Designing a minibinder against Gemmatimonas aurantiaca lumazine synthase

The starting design was a 67-residue helical minibinder, set against one helix and the following loop of 6,7-dimethyl-8-ribityllumazine synthase from Gemmatimonas aurantiaca. Every structure and every effect on binding described here was computed, not measured.

Target sequence: MAEFSGEPRGEGRRIVVVASRFNEGVTVPLAEGAVSALVGKGVAFDNIDVLWVPGAWELPVAVRRALSSERYDAAVAVGAVIRGDTPHFDIVAGETARGLMEASRDFDVPVTLGLLTTDTLEQAEARAGGVHGNKGADAALAALEVLDLFDRALPANDYDEDGE

Starting binder sequence: RILFPILLSIAQEQGEKGIDMAKSVLKKFGFTEELQEEAIKAYKEFLETGNEEKFEEKVEKVSEANQ

Predicted structure:
């Protein structure tokens, strides 16, 4: 039995961070956490792009457009959807997550989830904190780990070009 | 505002080896060579002391001087 895991190594990686503006008090810190984690792990600053979209609903289409350009090795999606008094929350959160998973599957690259879906704004703020926890940073590190895992265990020559 | 979190992350993850990357980030933010040197001095002091709050204060001061 062979066992593999990746390390969050950023050297040579090209990453797009796609962030929603809605709930900026949360999503700006999420995007900052993601970028800081990427640079800290060795992603060159020029190899990081940040795309700002209006809301979580627009995250999947922006990620798909970015990945179709073939300029990026992975995408990190960040956003916040806070529960209201209608079923709007469930629709936005569910369809956004599904669209992000579909983009990852369709392009065969990591699309990691820094989308907060919480009952209250305070819950989201607690998970978009700087030095104690940042879901955007966690998502960025996960992207790097998966890329490194693939390099170690599943190198591109067998699957990247048609790896469905 | 995003500058300090980036510099802190580089310092915590890369230590002294991160100085070249930190300089590259400062250059991209439009800092003069003099202000880059001030920010790198603060970076090195943080590596020695671990004083994150002082590091942030110095980076903010340098950022204000660059405006």
């Amino acid at each position: 039995m062979a066992e593999f895991s990746g390390e969050p190594r950023g050297e040579g990686r090209r990453i797009v961070v796609v962030a929603s503006r809605f709930n900026e008090g949360v999503t700006v810190p999420l995007a900052e956490g993601a970028v800081s984690a990427l640079v800290g792990k060795g992603v060159a600053f020029d190899n990081i792009d940040v795309l700002w979209v209006p809301g979580a609903w627009e995250l999947p289409v922006a990620v798909r457009r970015a990945l179709s350009s073939e300029r990026y090795d992975a995408a990190v999606a960040v956003g916040a959807v806070i529960r209201g008094d209608t079923p709007h929350f469930d629709i936005v959160a569910g369809e956004t997550a599904r669209g992000l998973m579909e983009a990852s599957r369709d392009f065969d690259v990591p699309v990691t989830l820094g989308l907060l879906t919480t009952d209250t704004l305070e819950q989201a703020e607690a998970r978009a904190g700087g030095v104690h926890g940042n879901k955007g940073a966690d998502a960025a590190l996960a992207a790097l780990e998966v890329l490194d895992l693939f390099d170690r265990a599943l190198p591109a020559n067998d699957y990247d070009e048609d790896g469905e | 505002r995003i500058l300090f979190p980036i510099l802190l992350s580089i310092a915590q993850e890369q230590g002294e080896k991160g100085i070249d990357m930190a300089k590259s980030v400062l250059k991209k933010f439009g800092f003069t060579e003099e202000l880059q040197e001030e920010a790198i001095k603060a970076y090195k002091e943080f590596l020695e002391t671990g004083n994150e709050e002082k590091f942030e204060e110095k980076v903010e001061k340098v950022s204000e001087a660059n405006q």

The binder's first helix ran along the target helix, with I2, I6, S9, I10, E13 and Q14 facing the target's stretch from E32 to K41. From the second helix, M21, V25, K28 and F29 covered the target's V39 and the loop that carries G42, F45 and D46. Each step mutated the incumbent, meaning the best design up to that point.

Step 1. Q14M and F29I went in together. Q14 had hydrogen-bonded to the backbone of target V39 and G40, and F29 had packed against target F45. The pair left the predicted hold on the target far looser, and was dropped. The variant had no dependable pose. Methionine cannot reproduce the amide's hydrogen bonds and isoleucine has no ring to offer F45, so either could have been responsible.

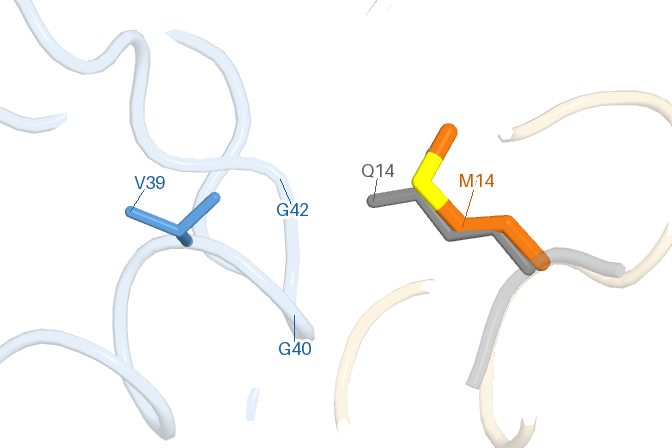
Q14M near target V39, G40 and G42, with the old side chain in gray, the new one in orange and target residues in blue. Only one of the repeated predictions is pictured each time, with dashes for its possible hydrogen bonds; only those that persist from model to model count as bonds in the text.

Step 2. E13H was paired with K28R. E13 had lain against target G40 and K41, forming a salt bridge with the lysine, while K28 had rested on target F45 and bridged to D46. The model expected binding to fall, so the incumbent stayed. No placement was convincing. Arginine kept the positive charge whereas histidine gave up the negative one, but their effects could not be separated.

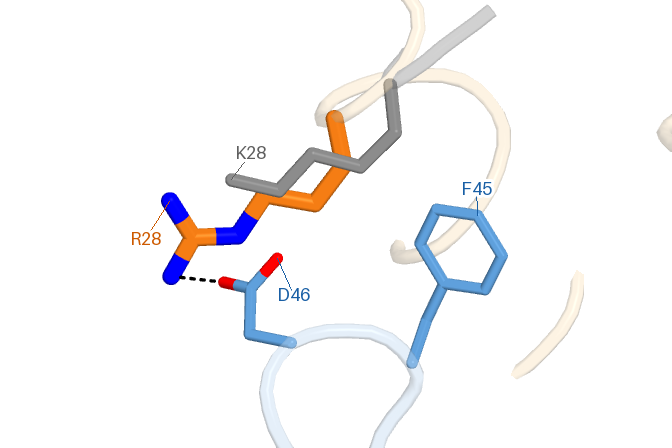
K28R beside target F45 and D46.

Step 3. P5K changed a first-helix proline that had only grazed target S36. The mutation favored binding in the prediction and was carried forward. K5 formed a salt bridge with target E32, a plausible source of the gain. Replacing a proline, which lacks a backbone NH, may also have steadied the helix.

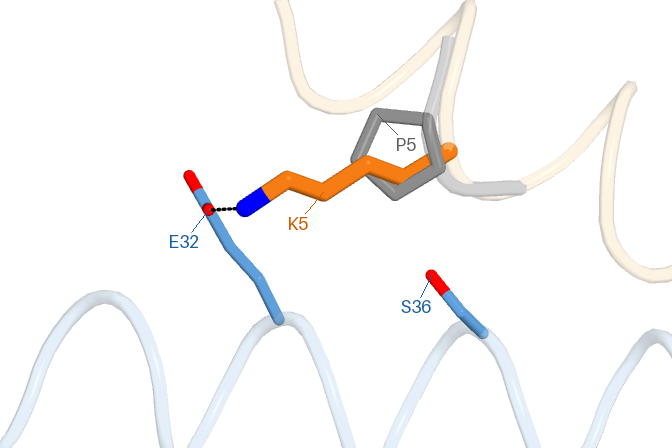
P5K with target E32 and S36.

Step 4. I6W was combined with S9Q. I6 had nestled among target V35, V39 and F45, and S9 had sat against target S36, hydrogen-bonding to its backbone. In the model the binder held the target far less firmly, and both mutations were discarded. The pose became uncertain. Both new side chains were larger, so crowding between the helices was a reasonable guess.

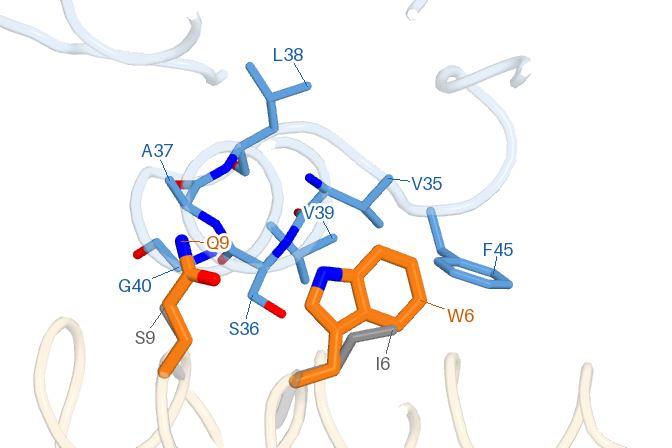
I6W and S9Q, overlaid on the earlier pose, near target V35, S36, V39 and F45.

Step 5. I10L swapped one isomer for another at a position that had packed on target V39. The computed hold stayed about as it was, and the incumbent was retained. Leucine still touched V39, although binder Q14 lost its hydrogen bond to that residue's backbone. Either aliphatic shape seemed able to cover the valine.

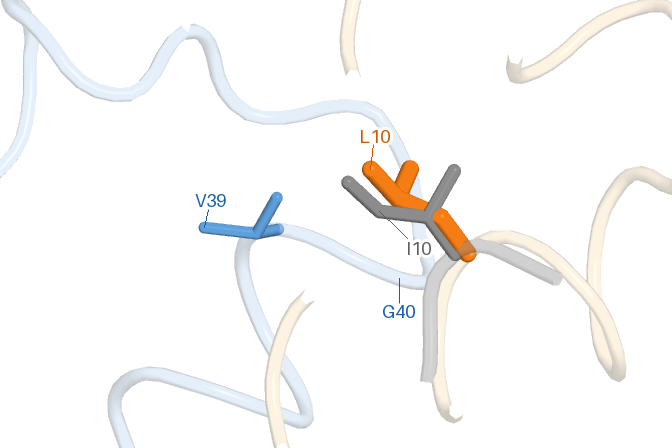
I10L next to target V39 and G40.

Step 6. I6T altered the residue in contact with target V35, V39 and F45. Binding was expected to drop, and isoleucine stayed. The model could not place this variant reliably. Threonine keeps the beta branch but is shorter and carries a hydroxyl, which suggested that this greasy patch needed fuller nonpolar coverage.

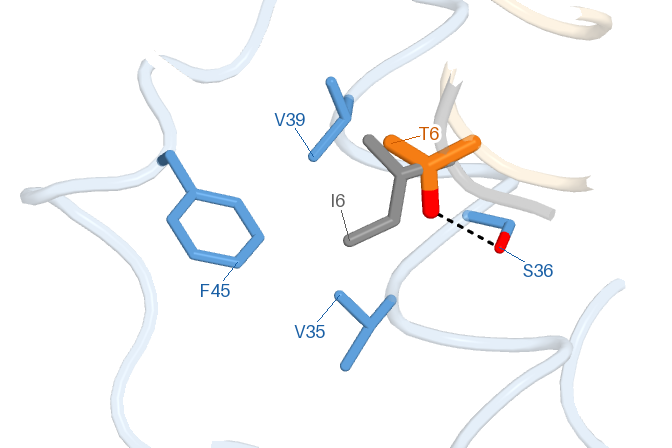
I6T among target V35, S36, V39 and F45.

Step 7. Q14M was tried with V25E. Q14 had supplied the hydrogen bonds to the target backbone at V39 and G40, and V25 had leaned on target F45. The combination strongly disfavored predicted binding and was set aside. No trustworthy pose emerged. Beyond the missing amide, a carboxylate beside a phenyl ring and near target D46 could have been costly.

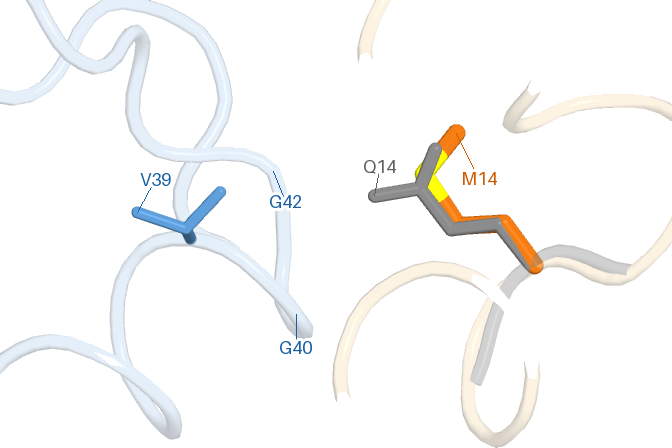
Q14M, overlaid on the earlier pose, by target V39, G40 and G42.

Step 8. I10L and F29W replaced residues that had packed on target V39 and F45, respectively. The modelled binder held the target less firmly, so neither was kept. Both new side chains reached the same partners, and Q14 again lost its bond to target V39. Since I10L alone had been neutral, tryptophan was the likelier cause, perhaps because its larger ring fitted poorly beside F45.

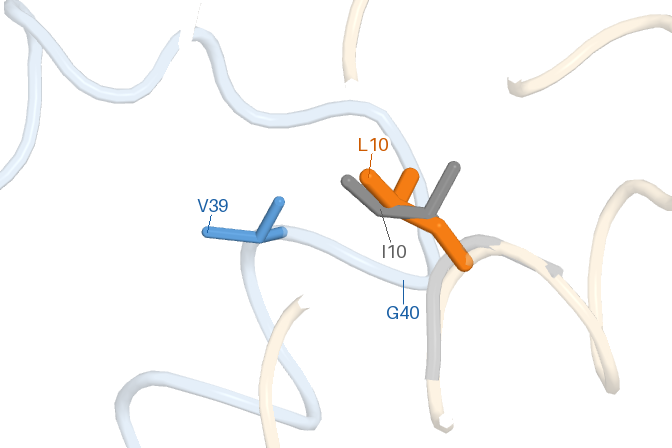
I10L against target V39 and G40.

Step 9. S9D changed the serine that had touched target S36 and hydrogen-bonded to its backbone. The predicted hold became much looser, and the mutation was rejected. The complex had no well-defined pose. A serine hydroxyl can donate a hydrogen bond to a backbone carbonyl, while a charged aspartate cannot. The extra bulk and charge probably also sat badly so close to the target helix.

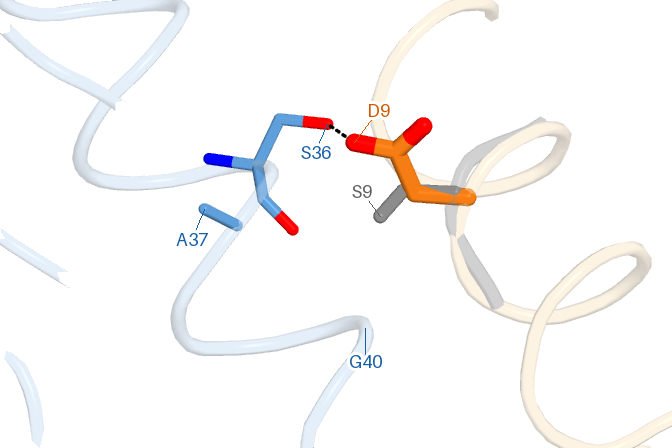
S9D facing target S36, A37 and G40.

Step 10. K5L came with Q14S. K5 had formed the salt bridge to target E32, and Q14 had reached the backbone of target V39 and G40. The model expected binding to fall steeply, leaving the incumbent in place. It settled on no clear arrangement. Leucine could not pair with the glutamate and serine was probably too short to reach the backbone, so two polar anchors may have gone at once.

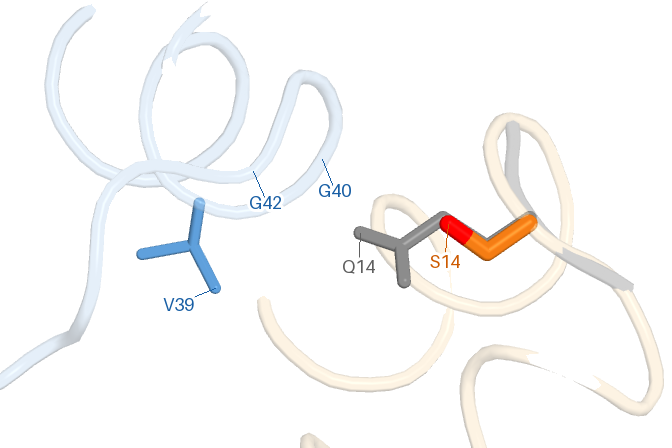
Q14S, overlaid on the earlier pose, near target V39, G40 and G42.

Step 11. I10Y was joined by K28P. I10 had covered target V39, and K28 had contacted target F45 and paired with D46. These mutations heavily disfavored computed binding and were not adopted. The binder's position was left in doubt. Proline removed the charge and could have distorted the second helix, while tyrosine may have been too large for its slot.

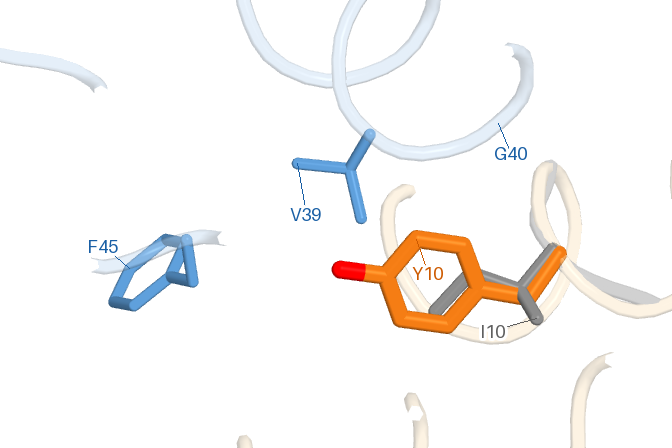
I10Y, overlaid on the earlier pose, with target V39, G40 and F45.

Step 12. I2R and I6Q replaced two isoleucines. I2 had lain on target E32 and V35, and I6 on target V35, V39 and F45. The binder was predicted to hold far less firmly, and the incumbent stood. No credible pose resulted. Arginine might in principle have paired with E32, but both mutations put polar groups over nonpolar surface, echoing the trouble with I6T.

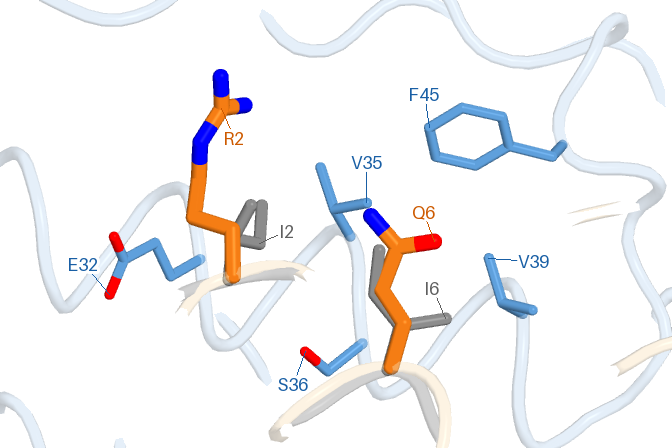
I2R and I6Q, overlaid on the earlier pose, along target E32, V35, V39 and F45.

Step 13. I2L was paired with E13N. I2 had touched target E32 and V35, while E13 had packed on target G40 and K41 and formed a salt bridge with K41. The modelled hold tightened, and this variant became the incumbent. L2 touched only E32, N13 kept its predecessor's packing with a hydrogen bond to K41 in place of the bridge, and binder I6 picked up target S36. Neither mutation could be credited alone, but the salt bridge was evidently dispensable.

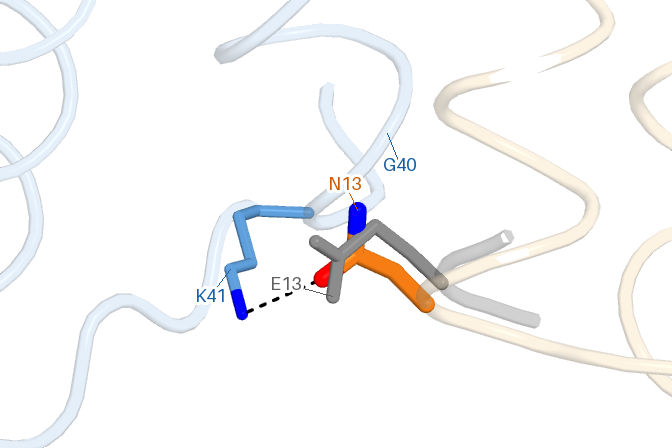
E13N beside target G40 and K41.

Step 14. S9T was combined with K28H. S9 had hydrogen-bonded to the backbone of target S36, and K28 had lain over target F45 and bridged to D46. Binding was expected to fall sharply, so both were dropped. The pose was unreliable. Threonine kept a hydroxyl but added a methyl where space may have been tight, and the shorter, mostly neutral histidine was unlikely to preserve the bridge.

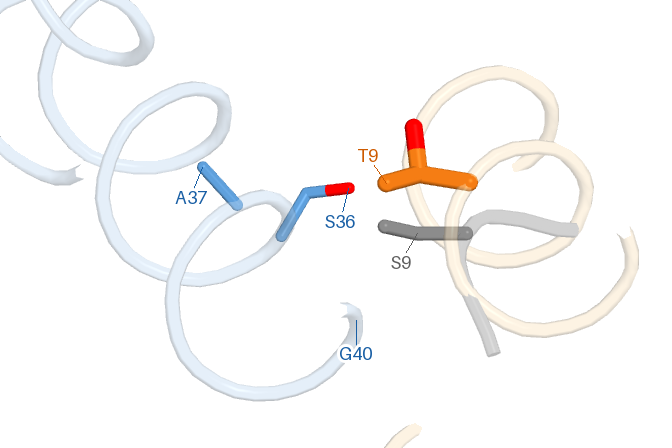
S9T near target S36, A37 and G40.

Step 15. I10L was tried with Q14I. I10 had packed on target V39, and Q14 had bonded to the backbone of target V39 and G40. The pair strongly disfavored binding in the model and went no further. The variant could not be placed with confidence. Given the earlier tolerance of I10L, suspicion fell on Q14I, whose side chain could offer those backbone groups no hydrogen bond.

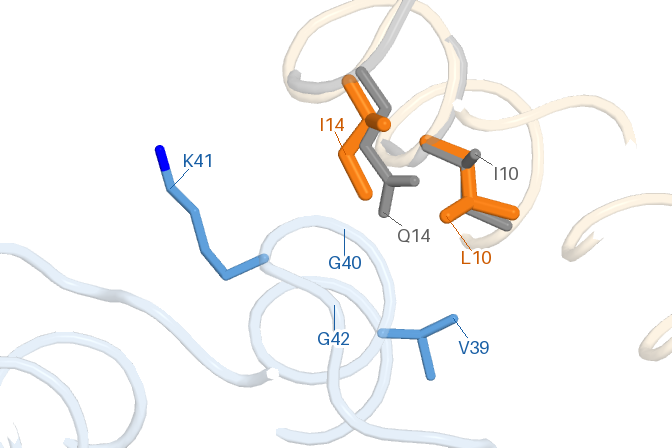
I10L and Q14I, overlaid on the earlier pose, by target V39, G40, K41 and G42.

Step 16. N13D exchanged an amide for a carboxylate. N13 had rested on target G40 and K41 and hydrogen-bonded to the lysine. In the prediction the binder held much less firmly, and asparagine stayed. D13 kept the packing and even formed a salt bridge with K41, so the contacts did not explain the loss. One possibility was that the short side chain held its charge near the carbonyls ending the target helix, which the longer glutamate could have avoided.

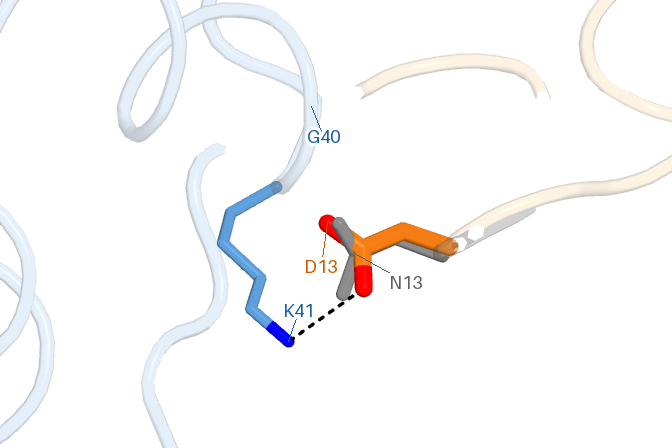
N13D beside target G40 and K41.

Step 17. I10L was coupled with F29M, at the positions that had touched target V39 and F45. The computed hold grew tighter, and both mutations were carried forward. L10 contacted target G40 as well as V39, and M29 packed on F45. Binder M21 traded target V39 for A44, and Q14 gave up its bond to V39. Flexible methionine may have fitted F45 better than an aromatic did, but F29M was never tested alone, and the background had changed since I10L proved neutral.

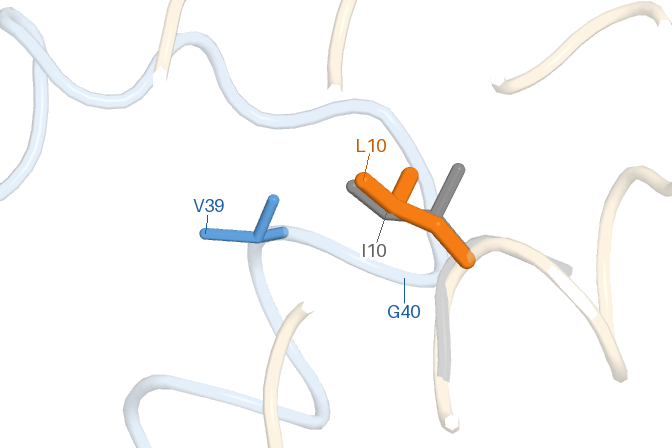
I10L with target V39 and G40.

Step 18. S9L and L10V changed neighboring residues. S9 had bonded to the backbone of target S36, and L10 had covered target V39 and G40. The model expected a large drop in binding, and the incumbent remained. It found no firm pose. Leucine at position 9 added bulk and removed the hydroxyl, while valine at position 10 may have fallen short of the target surface.

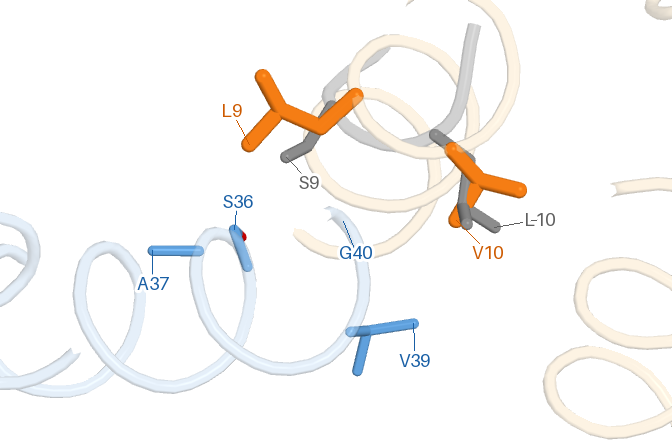
S9L and L10V facing target S36, A37, V39 and G40.

Step 19. R1S changed the binder's N-terminal residue, which had made no consistent contact with the target. The mutation favored predicted binding and was kept. Serine made no consistent contact either, so the interface did not account for the gain. Serine often caps the start of a helix, which might have helped indirectly.

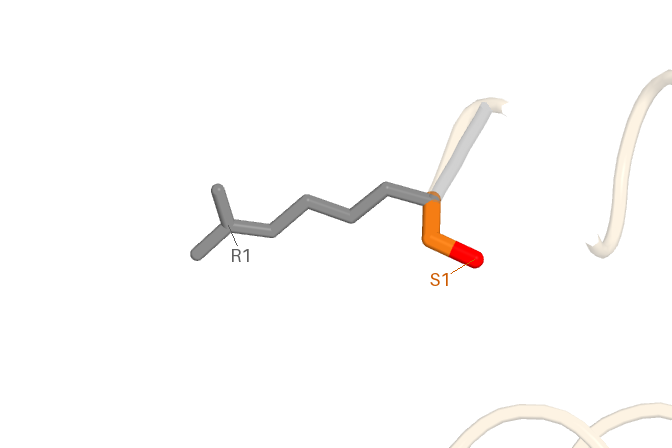
R1S, with no target residue close enough to be drawn.

The design from step 19 was the best overall. It carried R1S, I2L, P5K, I10L, E13N and F29M, and was predicted to bind far better than the start, with a confidently modelled interface. In that model, L2 also reached target V35, and M21 touched target V39 again.

Final binder sequence: SLLFKILLSLAQNQGEKGIDMAKSVLKKMGFTEELQEEAIKAYKEFLETGNEEKFEEKVEKVSEANQ

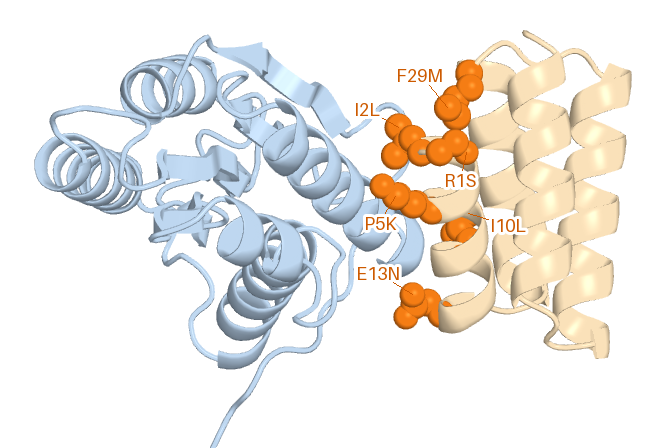
The final complex, with the target in pale blue, the binder in pale orange and side chains that differ from the start as orange spheres.

The predictions favored a nonpolar core over target V35, V39 and F45, made of medium-sized side chains: binder L2, I6 and L10 on the first helix, and M21, V25 and M29 on the second. Around it they favored a small hydroxyl at position 9 for the backbone of target S36, glutamine at 14 for the backbone of target G40, and asparagine over aspartate at 13 for target K41. Lysines at 5 and 28 paired with target E32 and D46 at opposite ends of the site. The support for Q14 and K28 was less direct, since they were only ever replaced alongside another mutation.

The predictions argued against polar residues at position 6 and aspartate at 9 or 13, even where it made a salt bridge. With less certainty, because the evidence came from paired mutations, they also disfavored large aromatics at 6, 10 or 29, anything bigger than serine at 9, a charge at 25, and proline at 28.